# Antibody Fv substitutions against an Emticicia LytTR regulator

A loop histidine, whose ring can both donate and accept hydrogen bonds, stood out among the hydrophobic and polar side chains of this site. The target was a LytTR family transcriptional regulator from Emticicia, possibly a single domain of it, and the binder was an antibody Fv. All structures and binding outcomes here were predicted by computation, not measured.

Target sequence: METKIRKPHRTHTKLLFKASENIVRLEANINYTTFILNGGKQKVMSYTLKMYDTILPHSFIRVNRSCIVNVNFIANLNFDHKTVVLKDGTEILISRRRLEAVRQNTLAVA

Starting Fv: VH: QVQLQQSGTELMRPGASVKISCKAFGYTFTKYIINWMKQRPGQGLDWIGYIDPLFGRTTNNRKFKGKATLTVDRSSSTAYMELSSLTSEDSAVYYCARALPGPSAFDYWGQGTLVTVSA VL: DIVLTQSPTYLAVSLGQRATISCRASESVEKMDIEFLHWYQQKPGQPPKLLIYRGSELESGIPARFSGSGSRTDFTLTINPVETDDVATYYCQQTLGKVQTFGSGTKLEIK

The two are predicted to dock like this:
Amino acid sequence: METKIRKPHRTHTKLLFKASENIVRLEANINYTTFILNGGKQKVMSYTLKMYDTILPHSFIRVNRSCIVNVNFIANLNFDHKTVVLKDGTEILISRRRLEAVRQNTLAVA
Amino acid sequence: QVQLQQSGTELMRPGASVKISCKAFGYTFTKYIINWMKQRPGQGLDWIGYIDPLFGRTTNNRKFKGKATLTVDRSSSTAYMELSSLTSEDSAVYYCARALPGPSAFDYWGQGTLVTVSA
Amino acid sequence: DIVLTQSPTYLAVSLGQRATISCRASESVEKMDIEFLHWYQQKPGQPPKLLIYRGSELESGIPARFSGSGSRTDFTLTINPVETDDVATYYCQQTLGKVQTFGSGTKLEIK
């Protein structure tokens, strides 16, 4: 039997649906997901990156097994070198198997 | 303030095509998905599909496969739905609506566009 | 497709009393503790208006006499107290499935 205290609000719901433009990227941390926010703040959530992949807003793309990026924070995208460079200077490798999906999900971003 | 303004009533003949517009005001057009719905008189709502204005991608309800084509013009912040090969079954009010980020509710709707198809 | 069954189809309630509208989904509309079930009000000649989103969140500008509850497959919209302005058709919607769907509607009337 389990008694749960009702939460006054859900942190990831607020981030995902009301403040998603402040999310730079999501990173896997074992069985947790770290939300990296604009300005460098971080929030750790108890759901896996795979689970977030199913409900994220349309501007988020999975680039490798450990990282999902917000396309609005991409500074440079180089498919020849399989790299995404974010506006904060972070460089992320695009996994070989995800290259086509990343290309398709960034076609309209001029 | 956020507003979706749709084009006016369309009186059409069977076999024709019609293109309905949905112009967005008061927000960044590419941040939100535009959904389209069909409502026949006295009936409920059918989801036709959505278009992602940022990527230009569409997802359509299979019920409307080949019937509805969704497009956007980012420069005018306008979404379009074209209905082809019109029949009397296409007579309805059509709505556009903005979705909150993610698989979310529709917080702002256009006023609706009546399409009437008569012989 | 996820079928949403609303009950009752028609509901007559006296002014000042409580109206309760049910929406049952053919499969769970919950993922990651988020209910992808929403409620709309529609008056004749008008577009639907968002009342409640994610099962229980009250939309900005909607009176507190509207509330939503439930989880997974069973959801309730409550209007308490009912006022004359509430005469409308109410729809539930799910946005979790590949095909988004609406309930068939509940028409609220004043006795």
């Amino acid at each position: 039997m389990e008694t749960k205290i009702r939460k006054p609000h859900r942190t990831h719901t607020k981030l995902l649906f009301k403040a998603s433009e402040n999310i730079v990227r999501l990173e896997a941390n074992i069985n947790y997901t770290t939300f990296i926010l604009n300005g460098g703040k971080q929030k750790v959530m108890s759901y896996t990156l795979k689970m977030y992949d199913t409900i994220l807003p349309h501007s988020f793309i999975r680039v490798n097994r450990s990282c999902i990026v917000n396309v609005n924070f991409i500074a440079n995208l180089n498919f020849d070198h399989k790299t995404v460079v974010l506006k904060d200077g972070t460089e992320i490798l695009i996994s070989r198997r995800r290259l086509e999906a990343v290309r398709q999900n960034t076609l309209a971003v001029a | 303030q956020v507003q979706l303004q749709q084009s006016g009533t369309e009186l059409m003949r069977p076999g024709a095509s019609v293109k309905i517009s949905c112009k967005a005001f008061g927000y960044t057009f590419t941040k939100y998905i535009i959904n389209w719905m069909k409502q026949r008189p006295g009936q409920g709502l059918d989801w036709i599909g959505y278009i992602d204005p940022l990527f230009g991608r569409t997802t359509n309800n299979r019920k409307f496969k080949g019937k509805a084509t969704l497009t956007v013009d980012r420069s005018s912040s306008t979404a379009y739905m074209e209905l082809s090969s019109l029949t009397s079954e296409d007579s309805a009010v059509y709505y556009c609506a903005r979705a909150l980020p993610g698989p979310s509710a529709f917080d702002y709707w256009g006023q609706g566009t009546l399409v009437t198809v008569s012989a | 497709d996820i079928v949403l069954t609303q009950s009752p189809t028609y509901l007559a309630v006296s002014l000042g009393q409580r109206a309760t509208i049910s929406c049952r989904a053919s499969e769970s509309v919950e993922k990651m503790d988020i209910e992808f079930l929403h409620w709309y009000q529609q008056k004749p000649g008008q577009p639907p208006k968002l009342l409640i989103y994610r099962g229980s969140e009250l939309e900005s500008g909607i009176p507190a006499r509207f509330s939503g509850s439930g989880s997974r497959t069973d959801f309730t919209l409550t209007i308490n107290p009912v006022e004359t302005d509430d005469v409308a058709t109410y729809y539930c919607q799910q946005t979790l499935g590949k095909v988004q769907t609406f309930g068939s509607g509940t028409k609220l009337e004043i006795k």

Residues are numbered sequentially along each chain, not by an antibody scheme. Each design was made from, and compared with, the best design so far.

## 1. VH P103->R

VH P103 in CDR-H3 rested against target I55. With arginine in its place, the design ranked worse and was set aside. No reliable model of the complex emerged, but a long, charged side chain probably suited the isoleucine surface poorly, and losing proline may have loosened the loop.

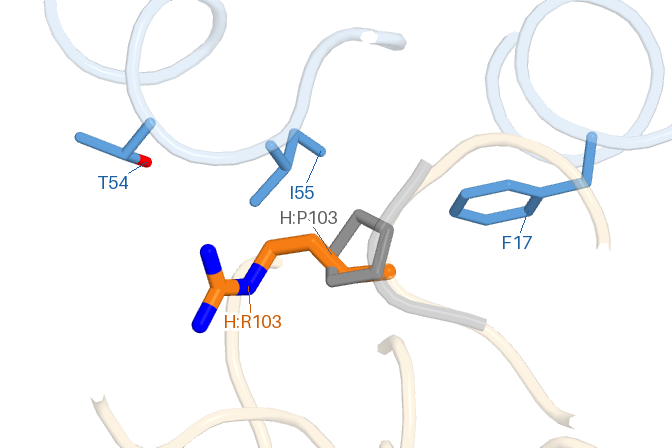
VH P103->R with target F17, T54 and I55, with the old side chain in gray, the new one in orange and target residues in blue. Only one of the repeated predictions is pictured each time, with dashes for its possible hydrogen bonds; the text counts only contacts that most of the models share.

## 2. VH L54->Y

In CDR-H2, VH L54 only grazed target S59, V71 and A108. Tyrosine was predicted to weaken binding, so leucine stayed. The binding mode was uncertain, though the larger, rigid ring may have been hard to accommodate at this edge of the site.

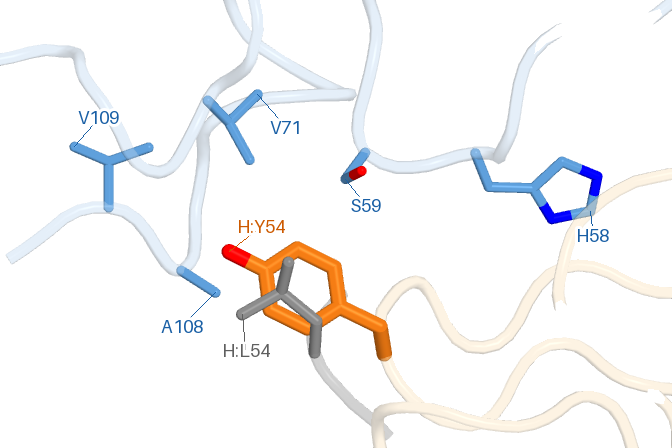
VH L54->Y with target H58, S59, V71, A108 and V109.

## 3. VH I33->E + VL I34->L

VH I33 in CDR-H1 lay against target H58, the loop histidine, and VL I34 in CDR-L1 against target F17. The pair ranked about the same as the start and was not kept. Glutamate added a hydrogen bond to target H58, while leucine retained target F17 and reached target H9. The cost of partly burying a charge may have offset these gains.

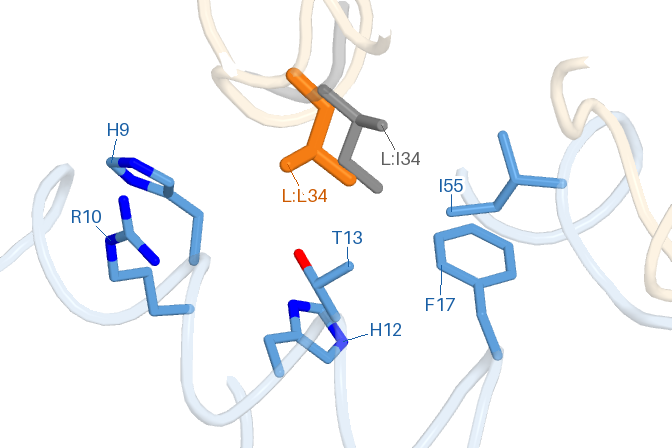
VL I34->L with target H9, R10, H12, T13, F17 and I55.

## 4. VH D52->Y + VL F36->N

VH D52 in CDR-H2 sat against target H58 and hydrogen-bonded to it, while VL F36 in CDR-L1 covered target F17 and I55. The combination was computed to be strongly unfavorable and was dropped. The Fv could not be placed with confidence. Replacing a small acid beside the histidine and removing a ring from the hydrophobic patch could each have contributed.

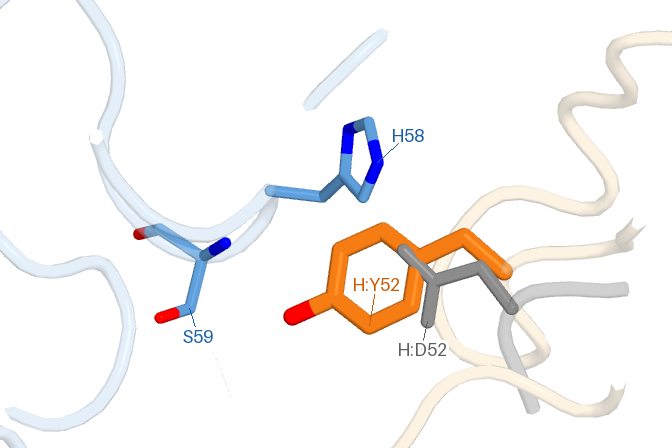
VH D52->Y with target H58 and S59.

## 5. VH L54->T + VH S104->R

Both original residues made only light contact: VH L54 with target S59, V71 and A108, and VH S104 in CDR-H3 with target F17. This design ranked worse, leaving the start in place. It gave no dependable structure. Arginine may have crowded the phenylalanine, but its effect could not be separated from that of threonine.

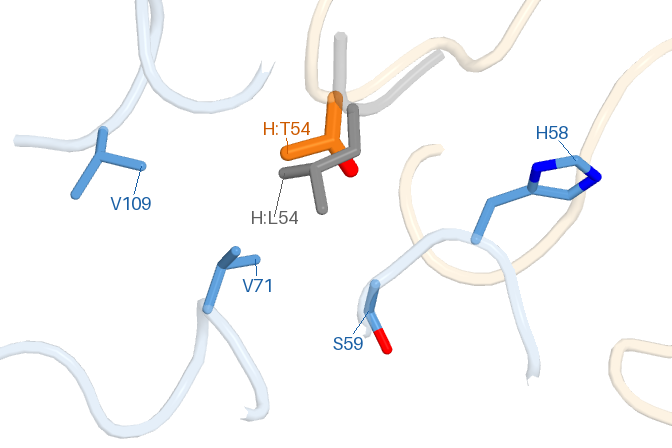
VH L54->T with target H58, S59, V71 and V109.

## 6. VL F36->D

Here VL F36, the ring against target F17 and I55, was replaced alone. Aspartate was computed to be unfavorable and was not adopted. Its contacts were uncertain, but a short, charged side chain would be expected to cover these nonpolar residues poorly.

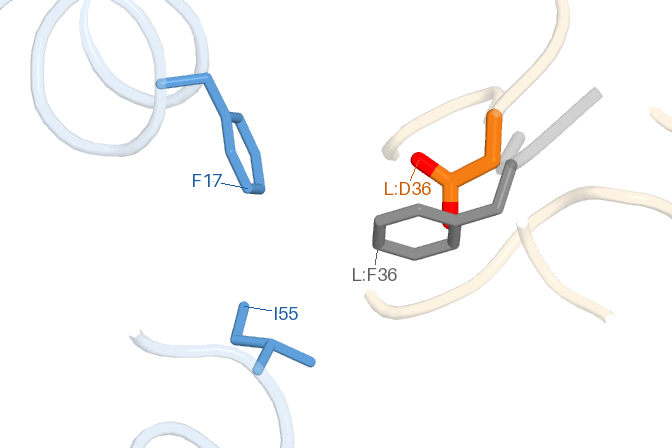
VL F36->D with target F17 and I55.

## 7. VH A99->S + VH G102->V

Within CDR-H3, VH A99 had no lasting contact with the target, and VH G102 just brushed target F17, I55 and P57. Together the substitutions were predicted to strengthen binding, and this became the best design so far.

Valine settled against target F17, L56 and P57, while serine still made no consistent contact. Nearby, VH L100 and VH S104 now packed against target F17, and VH P101 against target H58. The likeliest explanation was that valine filled a hydrophobic space that glycine had left open, although serine may also have helped shape the loop.

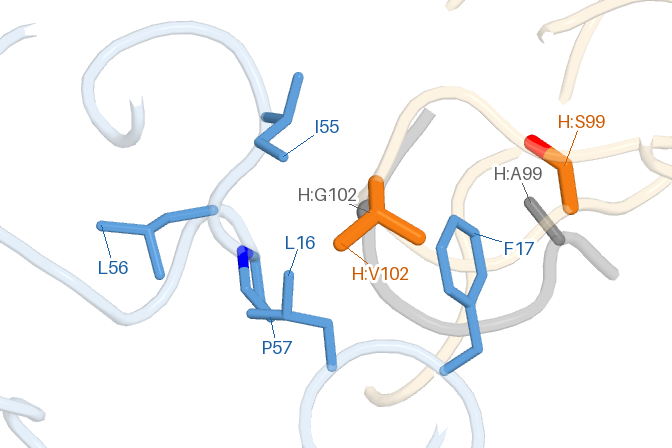
VH G102->V + VH A99->S with target L16, F17, I55, L56 and P57.

## 8. VL F36->L + VL S56->G

In the best design so far, VL F36 only skimmed target F17 and I55, and VL S56 in CDR-L2 hydrogen-bonded to target R6. The new design ranked far worse and was discarded. No trustworthy pose was found. Glycine lacks the serine hydroxyl and leucine lacks a flat aromatic face, and either loss may have mattered.

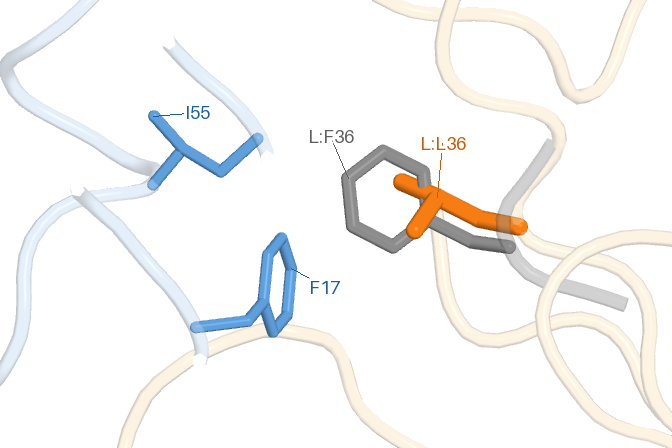
VL F36->L with target F17 and I55.

## 9. VH I33->D + VH V102->I

VH I33 now had only marginal contact with target H58, while VH V102 lay against target F17, L56 and P57. This pair was computed to be favorable, and both substitutions were carried forward.

Aspartate hydrogen-bonded to target H58, and isoleucine contacted target L16, F17, I55 and P57. VH P101 gained a backbone-to-backbone hydrogen bond with target H58, while VH D52 lost its hydrogen bond to that residue. A better-placed acid beside the histidine, broader hydrophobic coverage, or both could explain the gain.

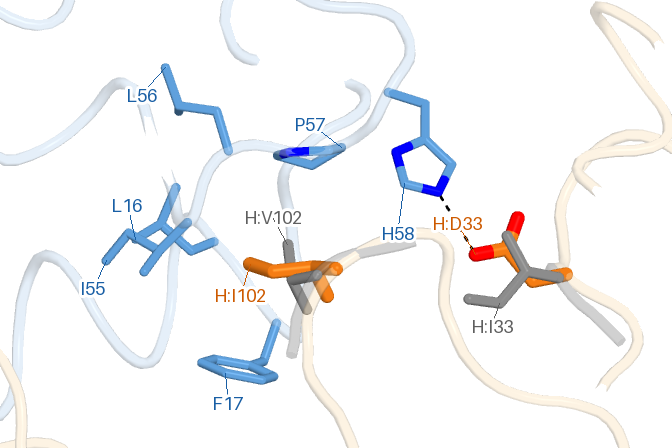
VH V102->I + VH I33->D with target L16, F17, I55, L56, P57 and H58.

## 10. VH I102->V + VL I34->P

VH I102 spanned target L16, F17, I55 and P57, and VL I34 also touched target F17. The substitutions were predicted to weaken binding greatly, and neither was kept. The complex could not be modelled reliably. Since valine had already been accommodated in design 7, proline was the likelier cause: it restricts the backbone and could have distorted CDR-L1.

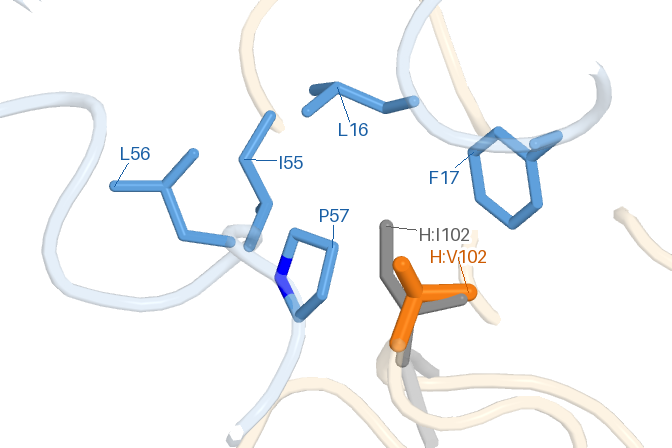
VH I102->V with target L16, F17, I55, L56 and P57.

## 11. VL M32->I

VL M32 in CDR-L1 nestled among target H12, Y47, M51, Y52 and I55, with a backbone hydrogen bond to target H12. Isoleucine ranked better and became part of the best design so far.

It preserved all those contacts, and its neighbors gained packing: VL K31 with target M51, VL I34 with target T13, and VL F36 with target I55. The branched, less flexible side chain may have seated the whole loop more snugly around this largely hydrophobic pocket.

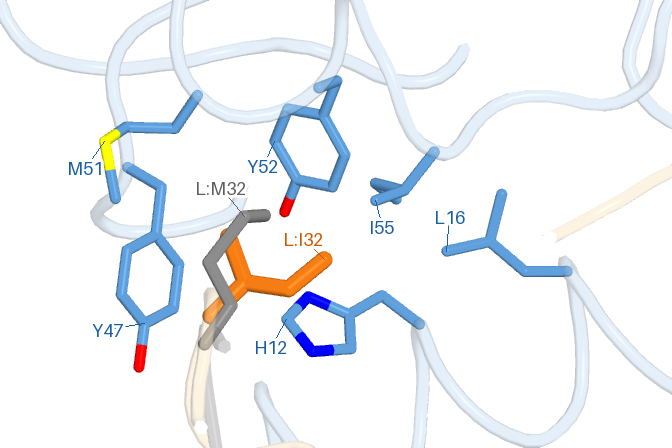
VL M32->I with target H12, L16, Y47, M51, Y52 and I55.

## 12. VH I102->V + VL V99->T

VH I102 still contacted target L16, F17, I55 and P57, whereas VL V99 in CDR-L3 had no persistent partner on the target. Predicted binding was essentially unchanged, and the design was not adopted.

Valine kept target F17 and P57, and threonine made no stable contact. VH P101 lost its backbone hydrogen bond with target H58 but gained packing against target P57. Either branched side chain thus seemed adequate at VH 102, which hinted that aspartate had mattered in design 9 and proline in design 10.

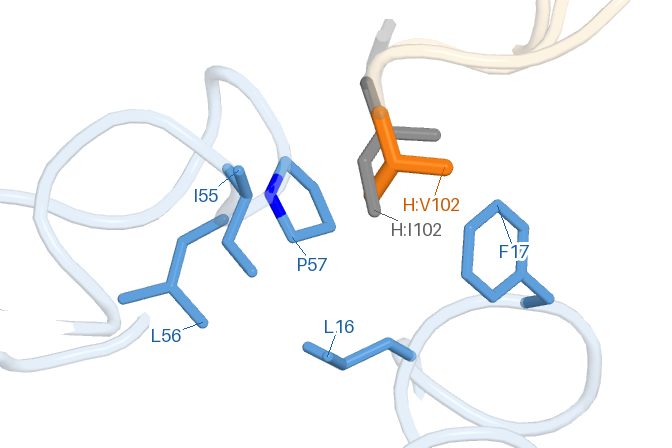
VH I102->V with target L16, F17, I55, L56 and P57.

## 13. VH Y50->L

VH Y50 in CDR-H2 leaned on target H58. Leucine was computed to be neutral, and tyrosine stayed. The smaller side chain scarcely reached the histidine, suggesting that close packing from this position added little.

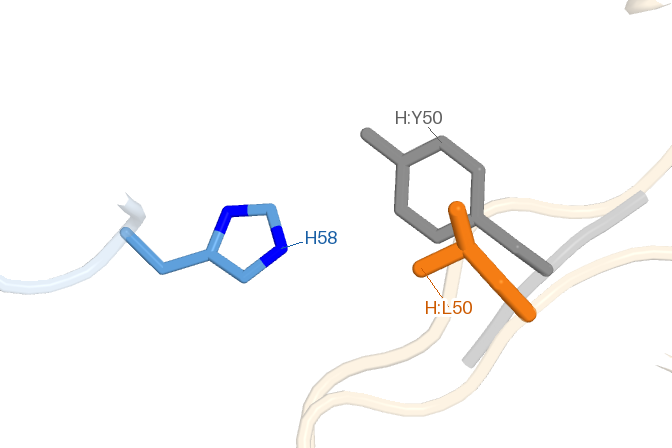
VH Y50->L with target H58.

## 14. VH L54->V

By this stage, VH L54 had no regular contact with the target. Valine ranked about level with it and was not kept. It made a glancing contact with target A108, while VH F55 lost its packing against target S59. This peripheral position apparently tolerated a compact aliphatic residue, in contrast to the bulky tyrosine tried on the starting Fv.

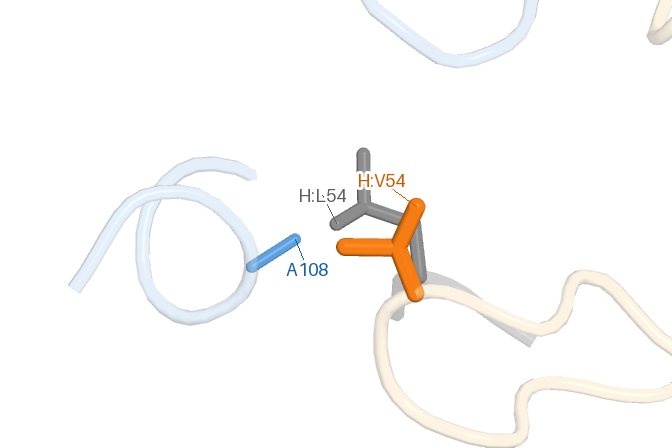
VH L54->V with target A108.

## 15. VL F36->M

VL F36 sat against target I55 in the best design so far. Methionine was predicted to weaken binding, so phenylalanine remained. The new side chain still reached target I55, but VL R54 lost its packing against target T13. Hydrophobicity alone seemed insufficient, and the rigid ring may have supported the surrounding loops. That would also fit the designs with asparagine, aspartate and leucine here.

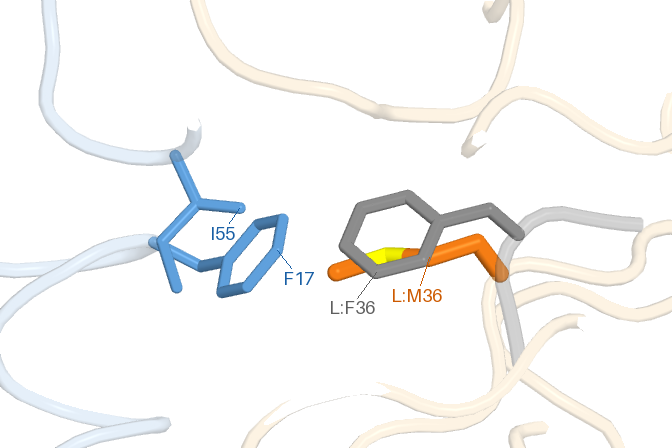
VL F36->M with target F17 and I55.

## 16. VL I32->Y + VL R54->M

VL I32 occupied the pocket of target H12, Y47, M51, Y52 and I55, with a backbone hydrogen bond to the histidine. VL R54 in CDR-L2 lay across target T13 and F17. This design ranked far worse and was dropped. With no credible pose, the cause remained open: tyrosine may have overfilled the pocket, or methionine may have been a poor substitute for arginine's polar tip.

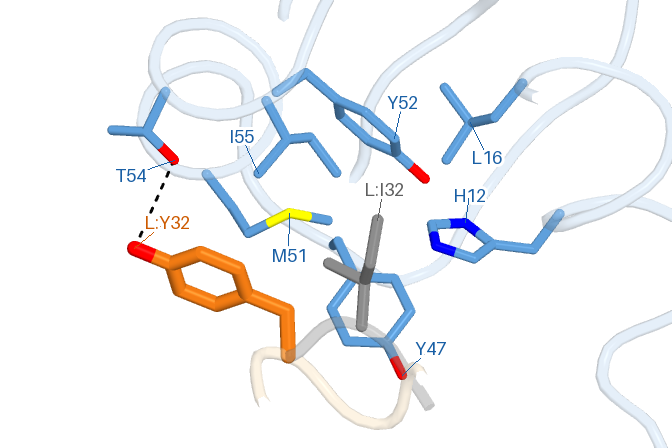
VL I32->Y with target H12, L16, Y47, M51, Y52, T54 and I55.

## 17. VH P101->R + VL D33->G

VH P101 rested on target H58 and shared a backbone hydrogen bond with it, while VL D33 in CDR-L1 touched target H9. The pair was computed to be highly unfavorable and was not kept.

Arginine lay against target P57, without the proline's contacts to target H58. The new glycine and VL I32 each formed a backbone hydrogen bond to target Y47, but VL I32 lost its bond to target H12 and VL I34 lost its packing against target T13. Both loops appeared to have shifted, so neither substitution could be blamed alone.

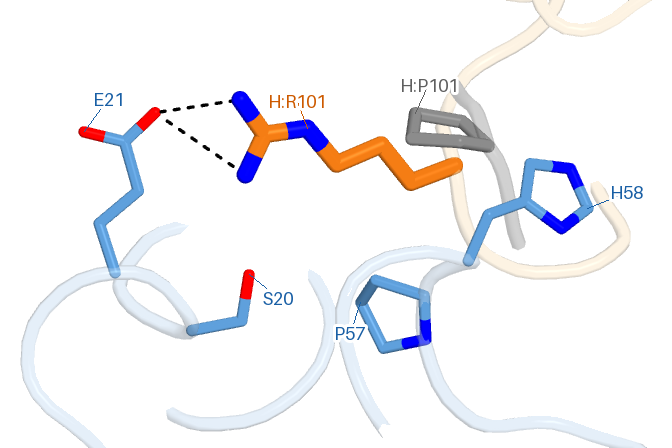
VH P101->R with target S20, E21, P57 and H58.

## The final Fv

Design 11 was the best overall. It carried VH I33->D + VH A99->S + VH G102->I + VL M32->I and ranked far better than the start, with an interface predicted at moderate confidence.

Final Fv: VH: QVQLQQSGTELMRPGASVKISCKAFGYTFTKYDINWMKQRPGQGLDWIGYIDPLFGRTTNNRKFKGKATLTVDRSSSTAYMELSSLTSEDSAVYYCARSLPIPSAFDYWGQGTLVTVSA VL: DIVLTQSPTYLAVSLGQRATISCRASESVEKIDIEFLHWYQQKPGQPPKLLIYRGSELESGIPARFSGSGSRTDFTLTINPVETDDVATYYCQQTLGKVQTFGSGTKLEIK

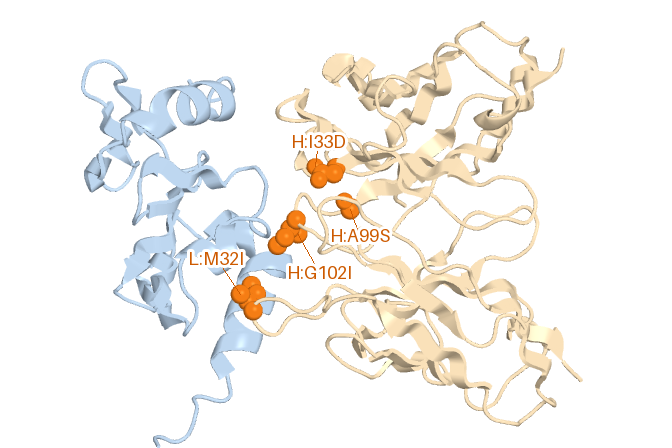
The whole final complex, with the target in pale blue, the Fv in pale orange and side chains that differ from the start as orange spheres.

## What this target wants from a binder

The predictions favored branched hydrophobic side chains at two positions. Isoleucine or valine at VH 102 covered the patch around target F17 and P57, and isoleucine at VL 32 fitted among target H12, Y47, M51, Y52 and I55. Target I55 was also served by proline at VH 103 and phenylalanine at VL 36, where every replacement appeared in a design that ranked worse.

Around target H58, the favored arrangement had a short acid at VH 33, a backbone hydrogen bond from VH P101, and packing from VH D52 and VH F55. The acid was never tested alone, and glutamate in a different pairing brought no net gain. Leucine at VH 50 and valine at VH 54 were tolerated.

The predictions disfavored arginine in the contacting stretch of CDR-H3, tyrosine at VH 54, and loss of the VL 36 ring. On evidence from paired substitutions only, they also argued against tyrosine at VH 52 or VL 32, and against new proline or glycine in the VL contact loops.